Edits to a nanobody modelled against a Gp49 family protein

The target was a Gp49 family protein from Pseudomonadota, possibly a single domain of it. Its site combined two helical segments with a strand between them in sequence.

Target sequence: MNNTSNAPRVTLSDIEAEIVSEFYFTASQGMLGESELGSKPASWTGWDNVTFCAIRLRNGTKVVGINYGAIDPAQHSEERGRKEARDAAIEQIWPLLGFRLRDALAVLKR

Starting nanobody (VHH, 114 residues): QVQLVESGGGLVQAEGSLRLSCLVSGDTFSLGTIGWYRQAPGKQREFVARILGEDDPAYADSVRGRFTISKDNSKKTLYLQMGSLQPEDTAVYYCRLLDGESYWGQGTQVTVSS

Folding the sequences together gives this model.
């Protein structure tokens, strides 16, 4: 039947429901964590604008989104960096769930 | 260490409104993703809405236009304003903070009668 009520598709709800872990750090925070220093040197300030968002899905799949910072540093904020990094991670999830849906539909012979 | 406590659930007639609150307590109220999920009897828990920072919220298609998510960082409280409620909105509503791990509240029952 080619007239179903809704064509199956991945939705934002599907993606948000798959997420079980999510965290953020900046490049400078990562550099500090790898060092023996108690605080960030001033020379690392340019790395404060590079934000990472790591997401783990229910089945163990991981993605990492990165915001590389605005060309104009005055346009950067922690909040903006986190949002853009998360958006970049989410963009990687869409095709993963799309592939899963195609597999499921192929098995069902619809 | 992080605790989330939902409130504001109850019984309401169709087309009615409710406002849910979620108080976050503990050492950290972060810039993590915070939102609402719901679980109807016999169904899987589903996404309702989330907010990151104070910018663009995101909503499930089923609630877009009817529900509004917001938060007050000074009070460490997340809100869900639910309008035009329908019987299919009946569920236990859960608050969730994603900050490394997932932290869940105990849930608050919303029942919409026809």
């Amino acid at each position: 039947m080619n007239n179903t009520s809704n064509a199956p598709r991945v939705t934002l709800s599907d993606i948000e429901a798959e997420i079980v872990s999510e965290f953020y750090f900046t490049a400078s925070q990562g550099m500090l964590g790898e060092s023996e220093l108690g605080s960030k040197p001033a020379s690392w300030t340019g790395w404060d604008n590079v934000t990472f968002c790591a997401i783990r899905l229910r089945n163990g799949t991981k993605v990492v989104g990165i915001n590389y910072g605005a060309i104009d540093p005055a346009q950067h904020s922690e909040e903006r960096g986190r949002k853009e990094a998360r958006d970049a991670a989410i963009e990687q999830i869409w095709p993963l769930l799309g592939f899963r849906l195609r597999d499921a539909l192929a098995v069902l012979k619809r | 260490q992080v605790q989330l406590v939902e409130s504001g659930g109850g019984l309401v007639q169709a087309e009615g409104s409710l406002r849910l609150s979620c108080l976050v307590s503990g050492d950290t109220f972060s810039l993590g993703t915070i939102g609402w999920y719901r679980q109807a009897p016999g169904k899987q828990r589903e996404f309702v809405a989330r907010i990151l920072g104070e910018d663009d919220p995101a909503y499930a298609d089923s609630v877009r236009g009817r529900f509004t998510i917001s938060k007050d960082n000074s009070k460490k409280t997340l809100y869900l304003q639910m309008g035009s409620l329908q019987p299919e909105d009946t569920a236990v509503y859960y608050c969730r903070l994603l900050d490394g791990e997932s932290y869940w509240g105990q849930g608050t029952q919303v029942t919409v009668s026809s």

Numbering runs sequentially along each chain and follows no antibody scheme. All structures were predicted, and every effect came from comparing modelled interfaces, not from measurement.

Initially, the binder's framework residues Tyr37 and Phe47 met the target helix bearing Ser13 and Glu16. CDR3 ran along target Ile19 to Glu22, while CDR2 faced the charged helix from target Glu79 to Arg86. Each mutant was made from, and compared with, the best design so far, called the parent.

R50H+D99F lowered predicted binding. Arg50 in CDR2 had formed a salt bridge with target Glu16, despite lying near the like-charged target Arg86, whereas Asp99 in CDR3 only grazed target Glu22. The mutant could not be placed reliably. A shorter, mostly neutral histidine would probably not sustain the bridge, although the phenylalanine may also have contributed.

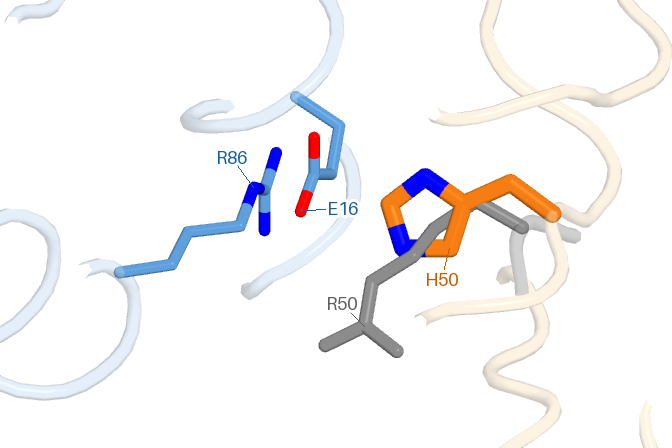
R50H near target Glu16 and Arg86, with the old side chain gray, the new one orange and target residues blue. Throughout, dashed lines are the polar contacts of just the one model drawn; a bond that most other predictions lack is treated as absent in the text.

The L31F+T33V variant, edited in CDR1, was predicted to lose affinity. Phe31 gained a backbone hydrogen bond to target Arg82, which Leu31 had only brushed. Val33 rested against target Glu22 and Tyr24 but lacked the hydrogen bond from Thr33 to Glu22. Valine resembles threonine without the hydroxyl, so that polar contact may have outweighed the new ones.

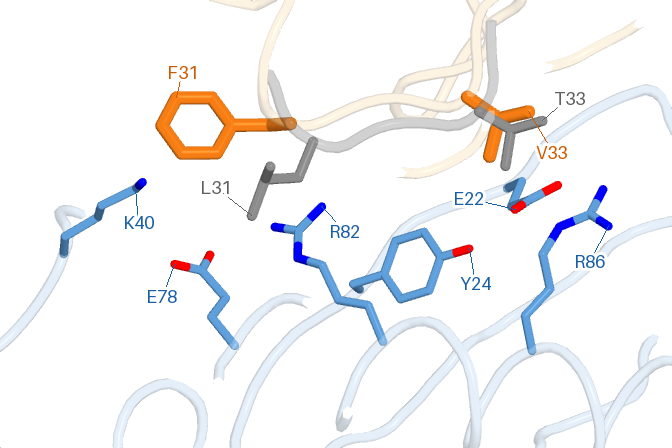
T33V and L31F with target Glu22, Tyr24, Glu78, Arg82 and Arg86.

Carrying T33P+Y59W, the binder formed a weaker modelled interaction than the parent. Proline could not offer the hydroxyl that Thr33 presented to target Glu22, and it also constrains the backbone. Tyr59 in CDR2 had no steady target contact to lose. The mutant's placement was uncertain, leaving the role of either edit unresolved.

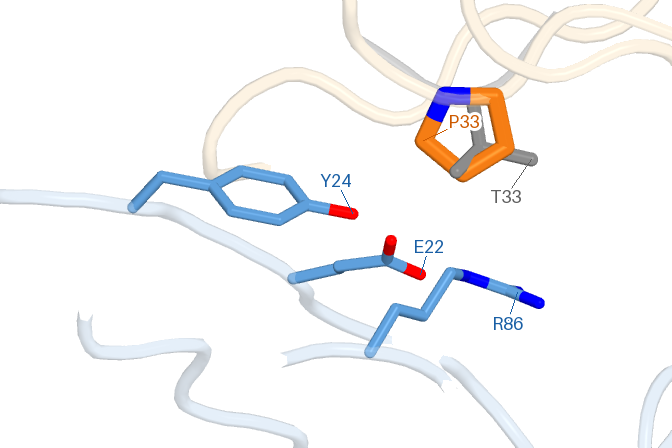
T33P with target Glu22, Tyr24 and Arg86.

Predicted binding strength for L52V+D56E, both in CDR2, seemed far lower than for the parent. Leu52 had lain against target Arg86, and Asp56 had only slight contact with target Lys83. No dependable binding mode emerged. Arginine's long hydrocarbon stem can support a nonpolar neighbour, and the shorter valine may have failed to reach it.

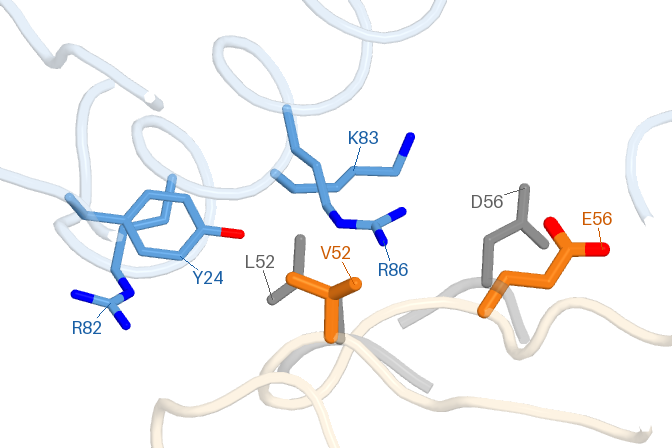
L52V and D56E with target Tyr24, Arg82, Lys83 and Arg86.

L31M+R96D was expected to weaken binding greatly. Arg96 in CDR3 had hydrogen-bonded to the backbone of target Ile19, whereas Leu31 was peripheral. The mutant had no well-defined position on the target. Aspartate cannot donate that bond and would bring negative charge near target Glu16, making it the likelier cause.

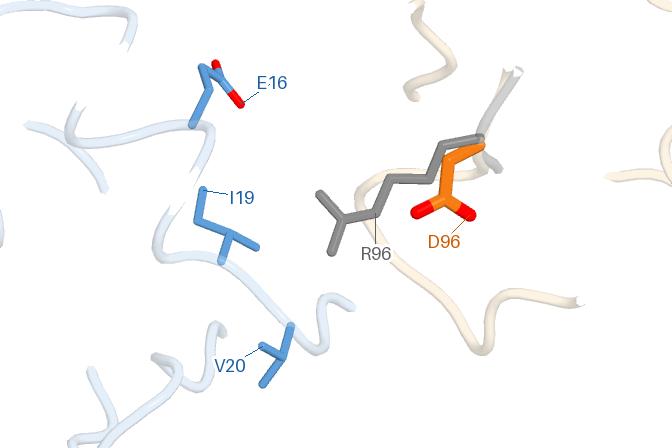
R96D, laid onto the parent's pose, with target Glu16, Ile19 and Val20.

With R50D+R96F, predicted binding fell sharply. The edits removed both the arginine paired with target Glu16 and the one bonded to the target Ile19 backbone. No trustworthy complex was obtained. Asp50 would be expected to repel Glu16, and the Phe96 ring has no hydrogen-bond donor.

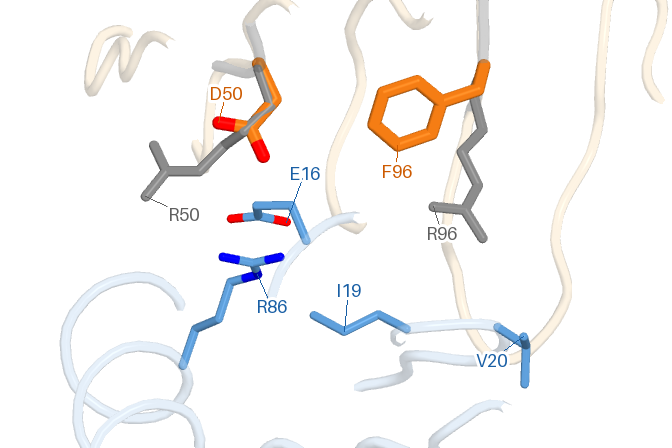
R50D and R96F, laid onto the parent's pose, with target Glu16, Ile19, Val20 and Arg86.

The L98Q+S102T variant, edited in CDR3, was predicted to lose much of its affinity. Leu98 had covered target Ser21 and Glu22, and Ser102 had hydrogen-bonded to the backbone of target Val20. The mutant's orientation remained unsettled. Polar glutamine may have covered the strand poorly, or threonine's extra methyl group may have crowded it.

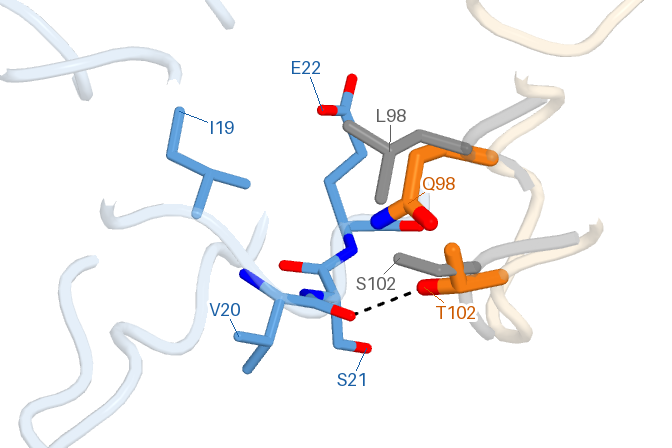
L98Q and S102T with target Ile19, Val20, Ser21 and Glu22.

Carrying G53D+D99E, the binder made a computed interaction weaker than the parent's. Gly53 in CDR2 had scarcely met target Glu79, but Asp53 pressed against it, bringing like charges together. Binder Glu54 also lost its backbone hydrogen bond to Glu79. Glu99 stayed as marginal as Asp99, so repulsion at position 53 was the more plausible explanation.

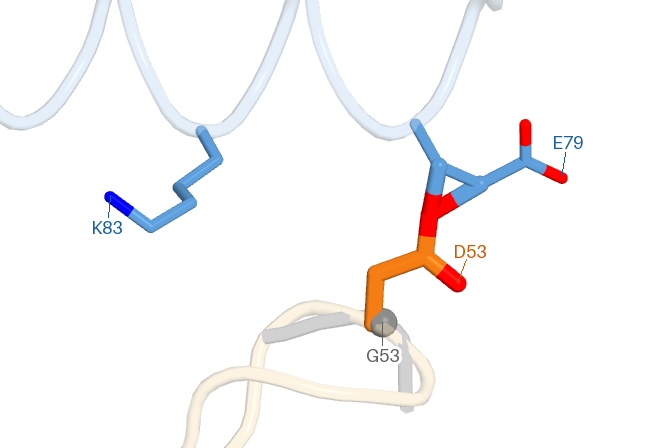
G53D with target Glu79 and Lys83.

Modelled binding strength for T33P+L52F appeared lower than for the parent. The hydroxyl bonded to target Glu22 was again removed, and a rigid ring replaced the leucine beside target Arg86. With no reliable placement, a lost hydrogen bond could not be distinguished from a poor fit at position 52.

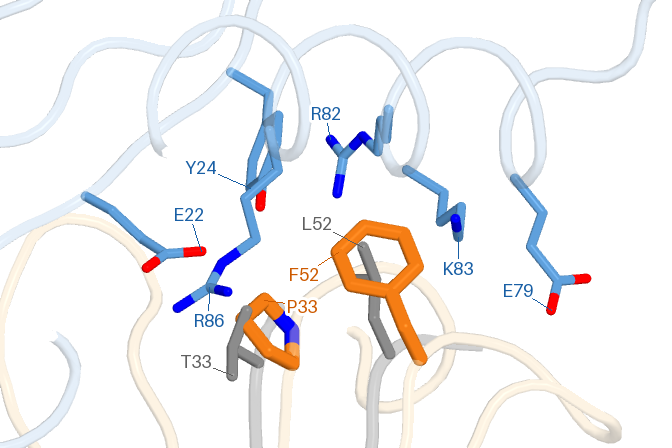
L52F and T33P with target Glu22, Tyr24, Arg82, Lys83 and Arg86.

L52Y+D55S was expected to weaken binding severely. Serine removed the charge of CDR2 Asp55 from beside target Glu79, which should in principle be favorable, yet no convincing complex formed. Tyrosine may have fitted poorly where Leu52 had met target Arg86, consistent with the losses in mutants carrying valine or phenylalanine there.

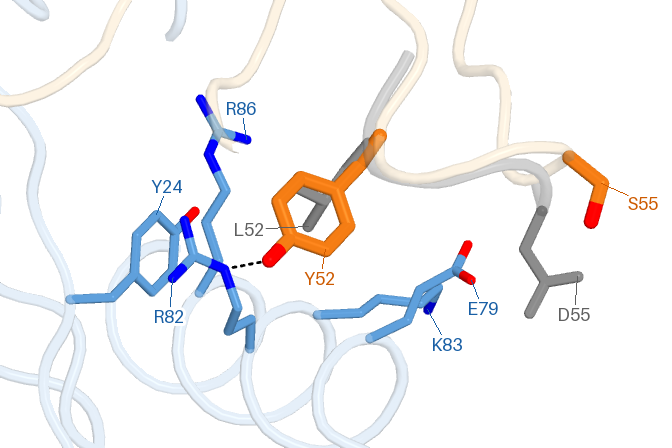
L52Y and D55S with target Tyr24, Glu79, Arg82, Lys83 and Arg86.

For G32R+R96L, predicted binding dropped steeply. Gly32 in CDR1 had lightly contacted target Arg82, so arginine there would add bulk and like charge. Leucine, like aspartate and phenylalanine, could not replace the hydrogen bond from Arg96 to the target Ile19 backbone. Either edit might explain why the mutant could not be positioned with confidence.

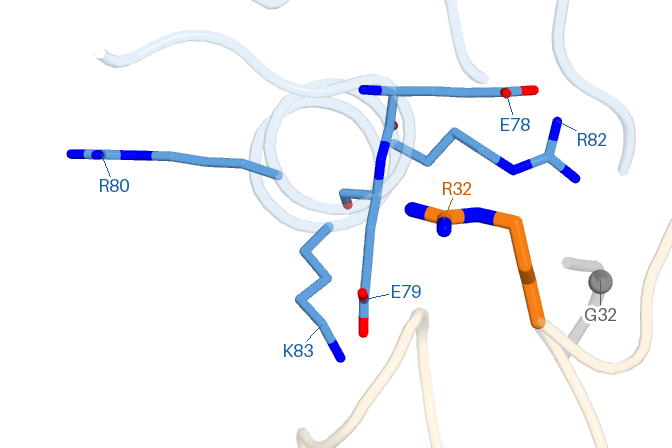
G32R, laid onto the parent's pose, with target Glu78, Glu79, Arg80, Arg82 and Lys83.

The L52Y+D55Y variant was predicted to suffer a large loss of affinity. It replaced the leucine against target Arg86 and the aspartate near target Glu79, and its binding mode was unresolved. Tyr52 had now accompanied a large loss with both a small and a bulky residue at position 55, casting suspicion on the shared edit.

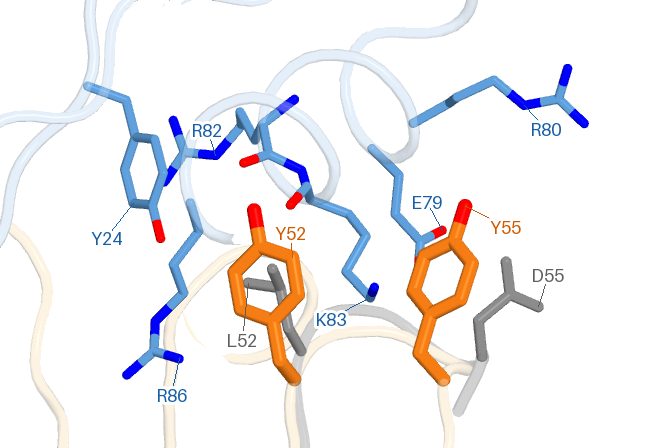
L52Y and D55Y with target Tyr24, Glu79, Arg82, Lys83 and Arg86.

Carrying E54S+D56Y, the binder formed a stronger predicted interaction than the parent. Ser54 kept the backbone hydrogen bond to target Glu79 while shedding a negative charge. Where Asp56 had only skimmed target Lys83, Tyr56 lay across target Glu79, Arg80 and Lys83, whose long side chains probably offered a bed for its ring. Binder Leu52 gained contact with target Arg82, although Ser102 lost its bond to target Val20. Both edits were carried forward in the new parent.

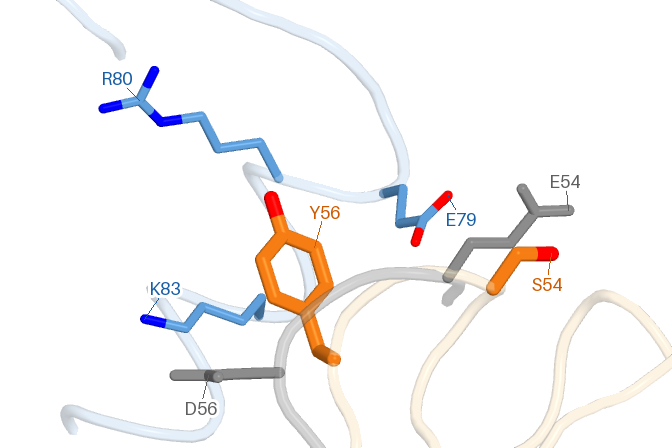
D56Y and E54S with target Glu79, Arg80 and Lys83.

Computed binding strength for D55S+Y56D seemed lower than for this parent. Restoring Asp56 removed the ring's contacts with the target helix and left no steady replacement. Binder Leu31 and Leu52 also lost their close contact with target Arg82. Ser55 touched target Lys83 instead of bonding to Glu79, and Ser54 gained a hydrogen bond to Glu79. The result suggested that Tyr56 mattered, although it was not changed alone.

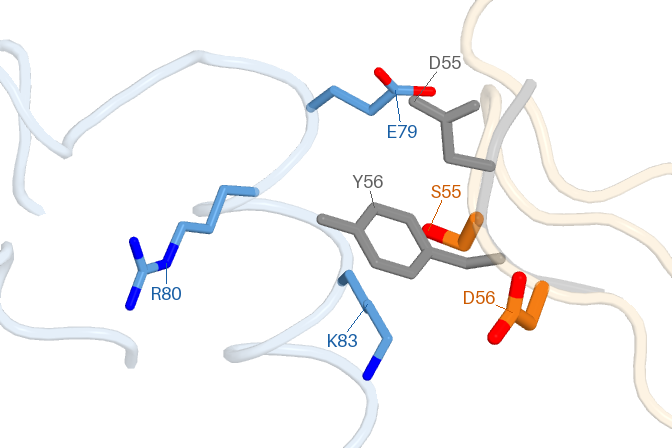
D55S and Y56D with target Glu79, Arg80 and Lys83.

L52R+Y59G was expected to weaken binding drastically. Leu52 had been nestled among target Arg82, Lys83 and Arg86, where arginine would meet its own charge. Tyr59 had only brushed target Leu12, but glycine could have loosened the binder's backbone. The mutant had no credible placement, like every other one replacing Leu52.

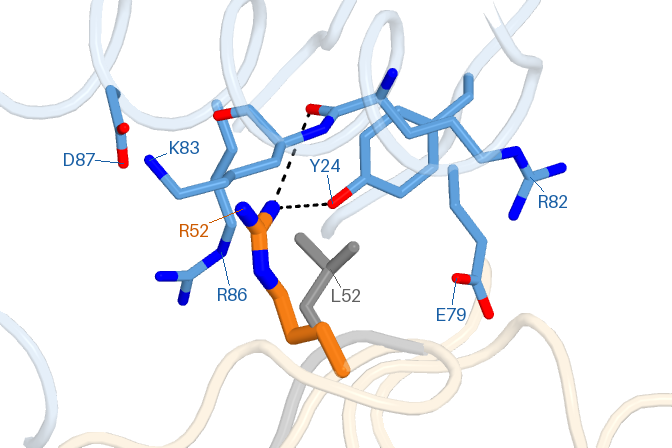
L52R with target Tyr24, Glu79, Arg82, Lys83, Arg86 and Asp87.

With D55S+G100H, predicted binding rose. Ser55 retained the backbone hydrogen bond to target Glu79 and added another through its side chain, replacing a like-charge encounter. His100 in CDR3 preserved the glycine's backbone bonds to target Ser21 and Glu22 while setting its ring against target Phe23. Binder Ser102 regained its bond to target Val20. Either edit could have helped, and the earlier losses with D55S may have reflected its accompanying edits. This mutant became the parent.

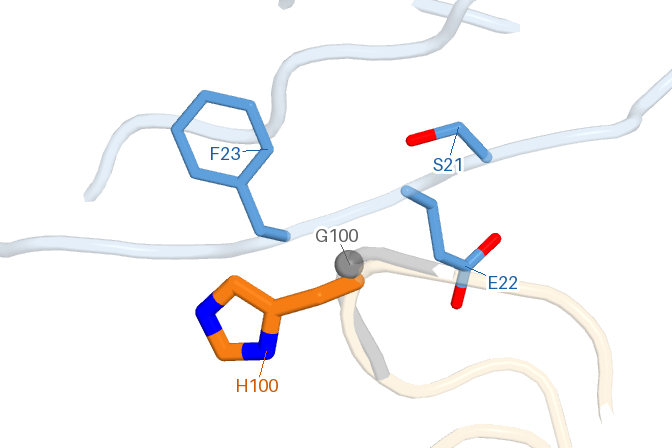
G100H with target Ser21, Glu22 and Phe23.

The Y59L+L98V variant was predicted to lose affinity. Leu59 remained as distant from target Leu12 as the tyrosine had been. Val98 still met target Ser21 and Glu22 but no longer reached Ile19, and the backbone pairing with Glu22 shifted from binder His100 to Asp99. The shorter side chain probably disturbed the fit of CDR3 along the strand.

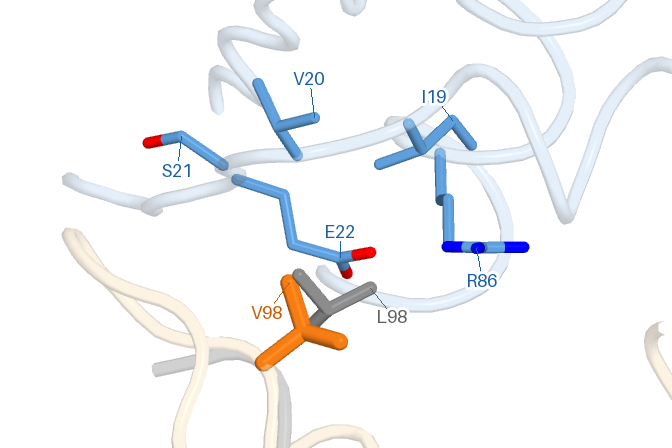
L98V with target Ile19, Val20, Ser21, Glu22 and Arg86.

Carrying T33S+A58L, the binder formed a far weaker modelled interaction than the parent. Serine retained a hydroxyl that could in principle bond to target Glu22, and Ala58 in CDR2 had only glanced off target Leu12. The mutant could not be reliably positioned, and those contacts did not explain so large a loss. Threonine's methyl group may have mattered, or Leu58 may have been too bulky.

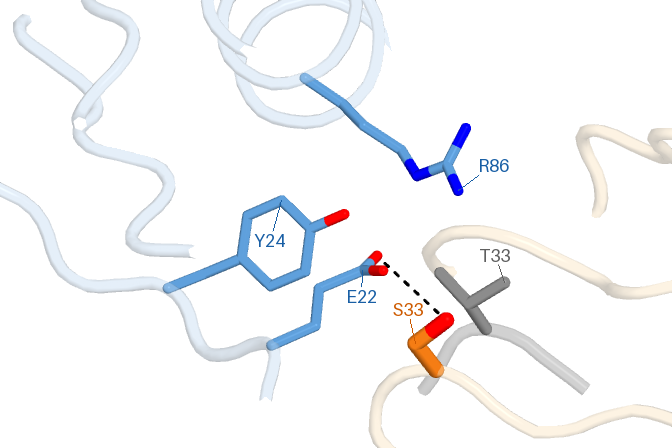
T33S with target Glu22, Tyr24 and Arg86.

The best design overall carried E54S+D55S+D56Y+G100H. Its predicted binding was far better than that of the starting nanobody, although the modelled interface was only moderately confident.

Final sequence: QVQLVESGGGLVQAEGSLRLSCLVSGDTFSLGTIGWYRQAPGKQREFVARILGSSYPAYADSVRGRFTISKDNSKKTLYLQMGSLQPEDTAVYYCRLLDHESYWGQGTQVTVSS

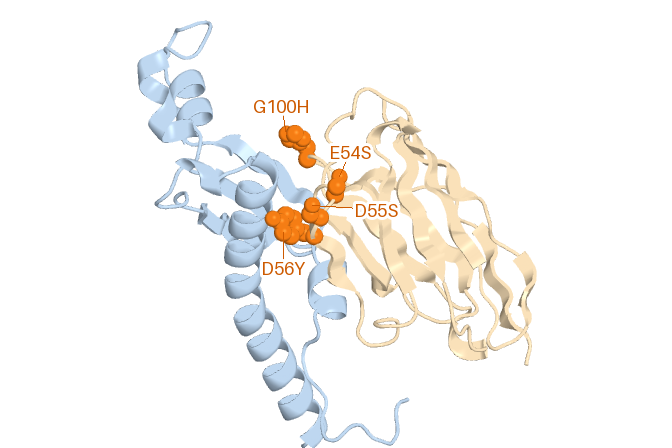
The final complex, with the target pale blue, the binder pale orange and side chains that differ from the start as orange spheres.

Because edits were tested in pairs, preferences at single positions remained inferences. Along the target strand, the predictions favored long hydrogen-bond donor Arg96 at the Ile19 backbone, Leu98 across Ile19 to Glu22, a ring such as His100 against Phe23, and small, polar Ser102 at Val20. They also favored Thr33 bonded to target Glu22, and Arg50 paired with target Glu16, beside the unedited Tyr37 and Phe47.

At the charged target helix, the predictions favored medium-sized, nonpolar Leu52 among Arg82, Lys83 and Arg86, small neutral serines at binder positions 54 and 55 beside Glu79, and aromatic Tyr56 across Glu79 and Lys83. They disfavored added negative charge near target Glu79, loss of binder Arg50 or Arg96, shorter or polar residues at position 98, and every tested replacement of Thr33 or Leu52.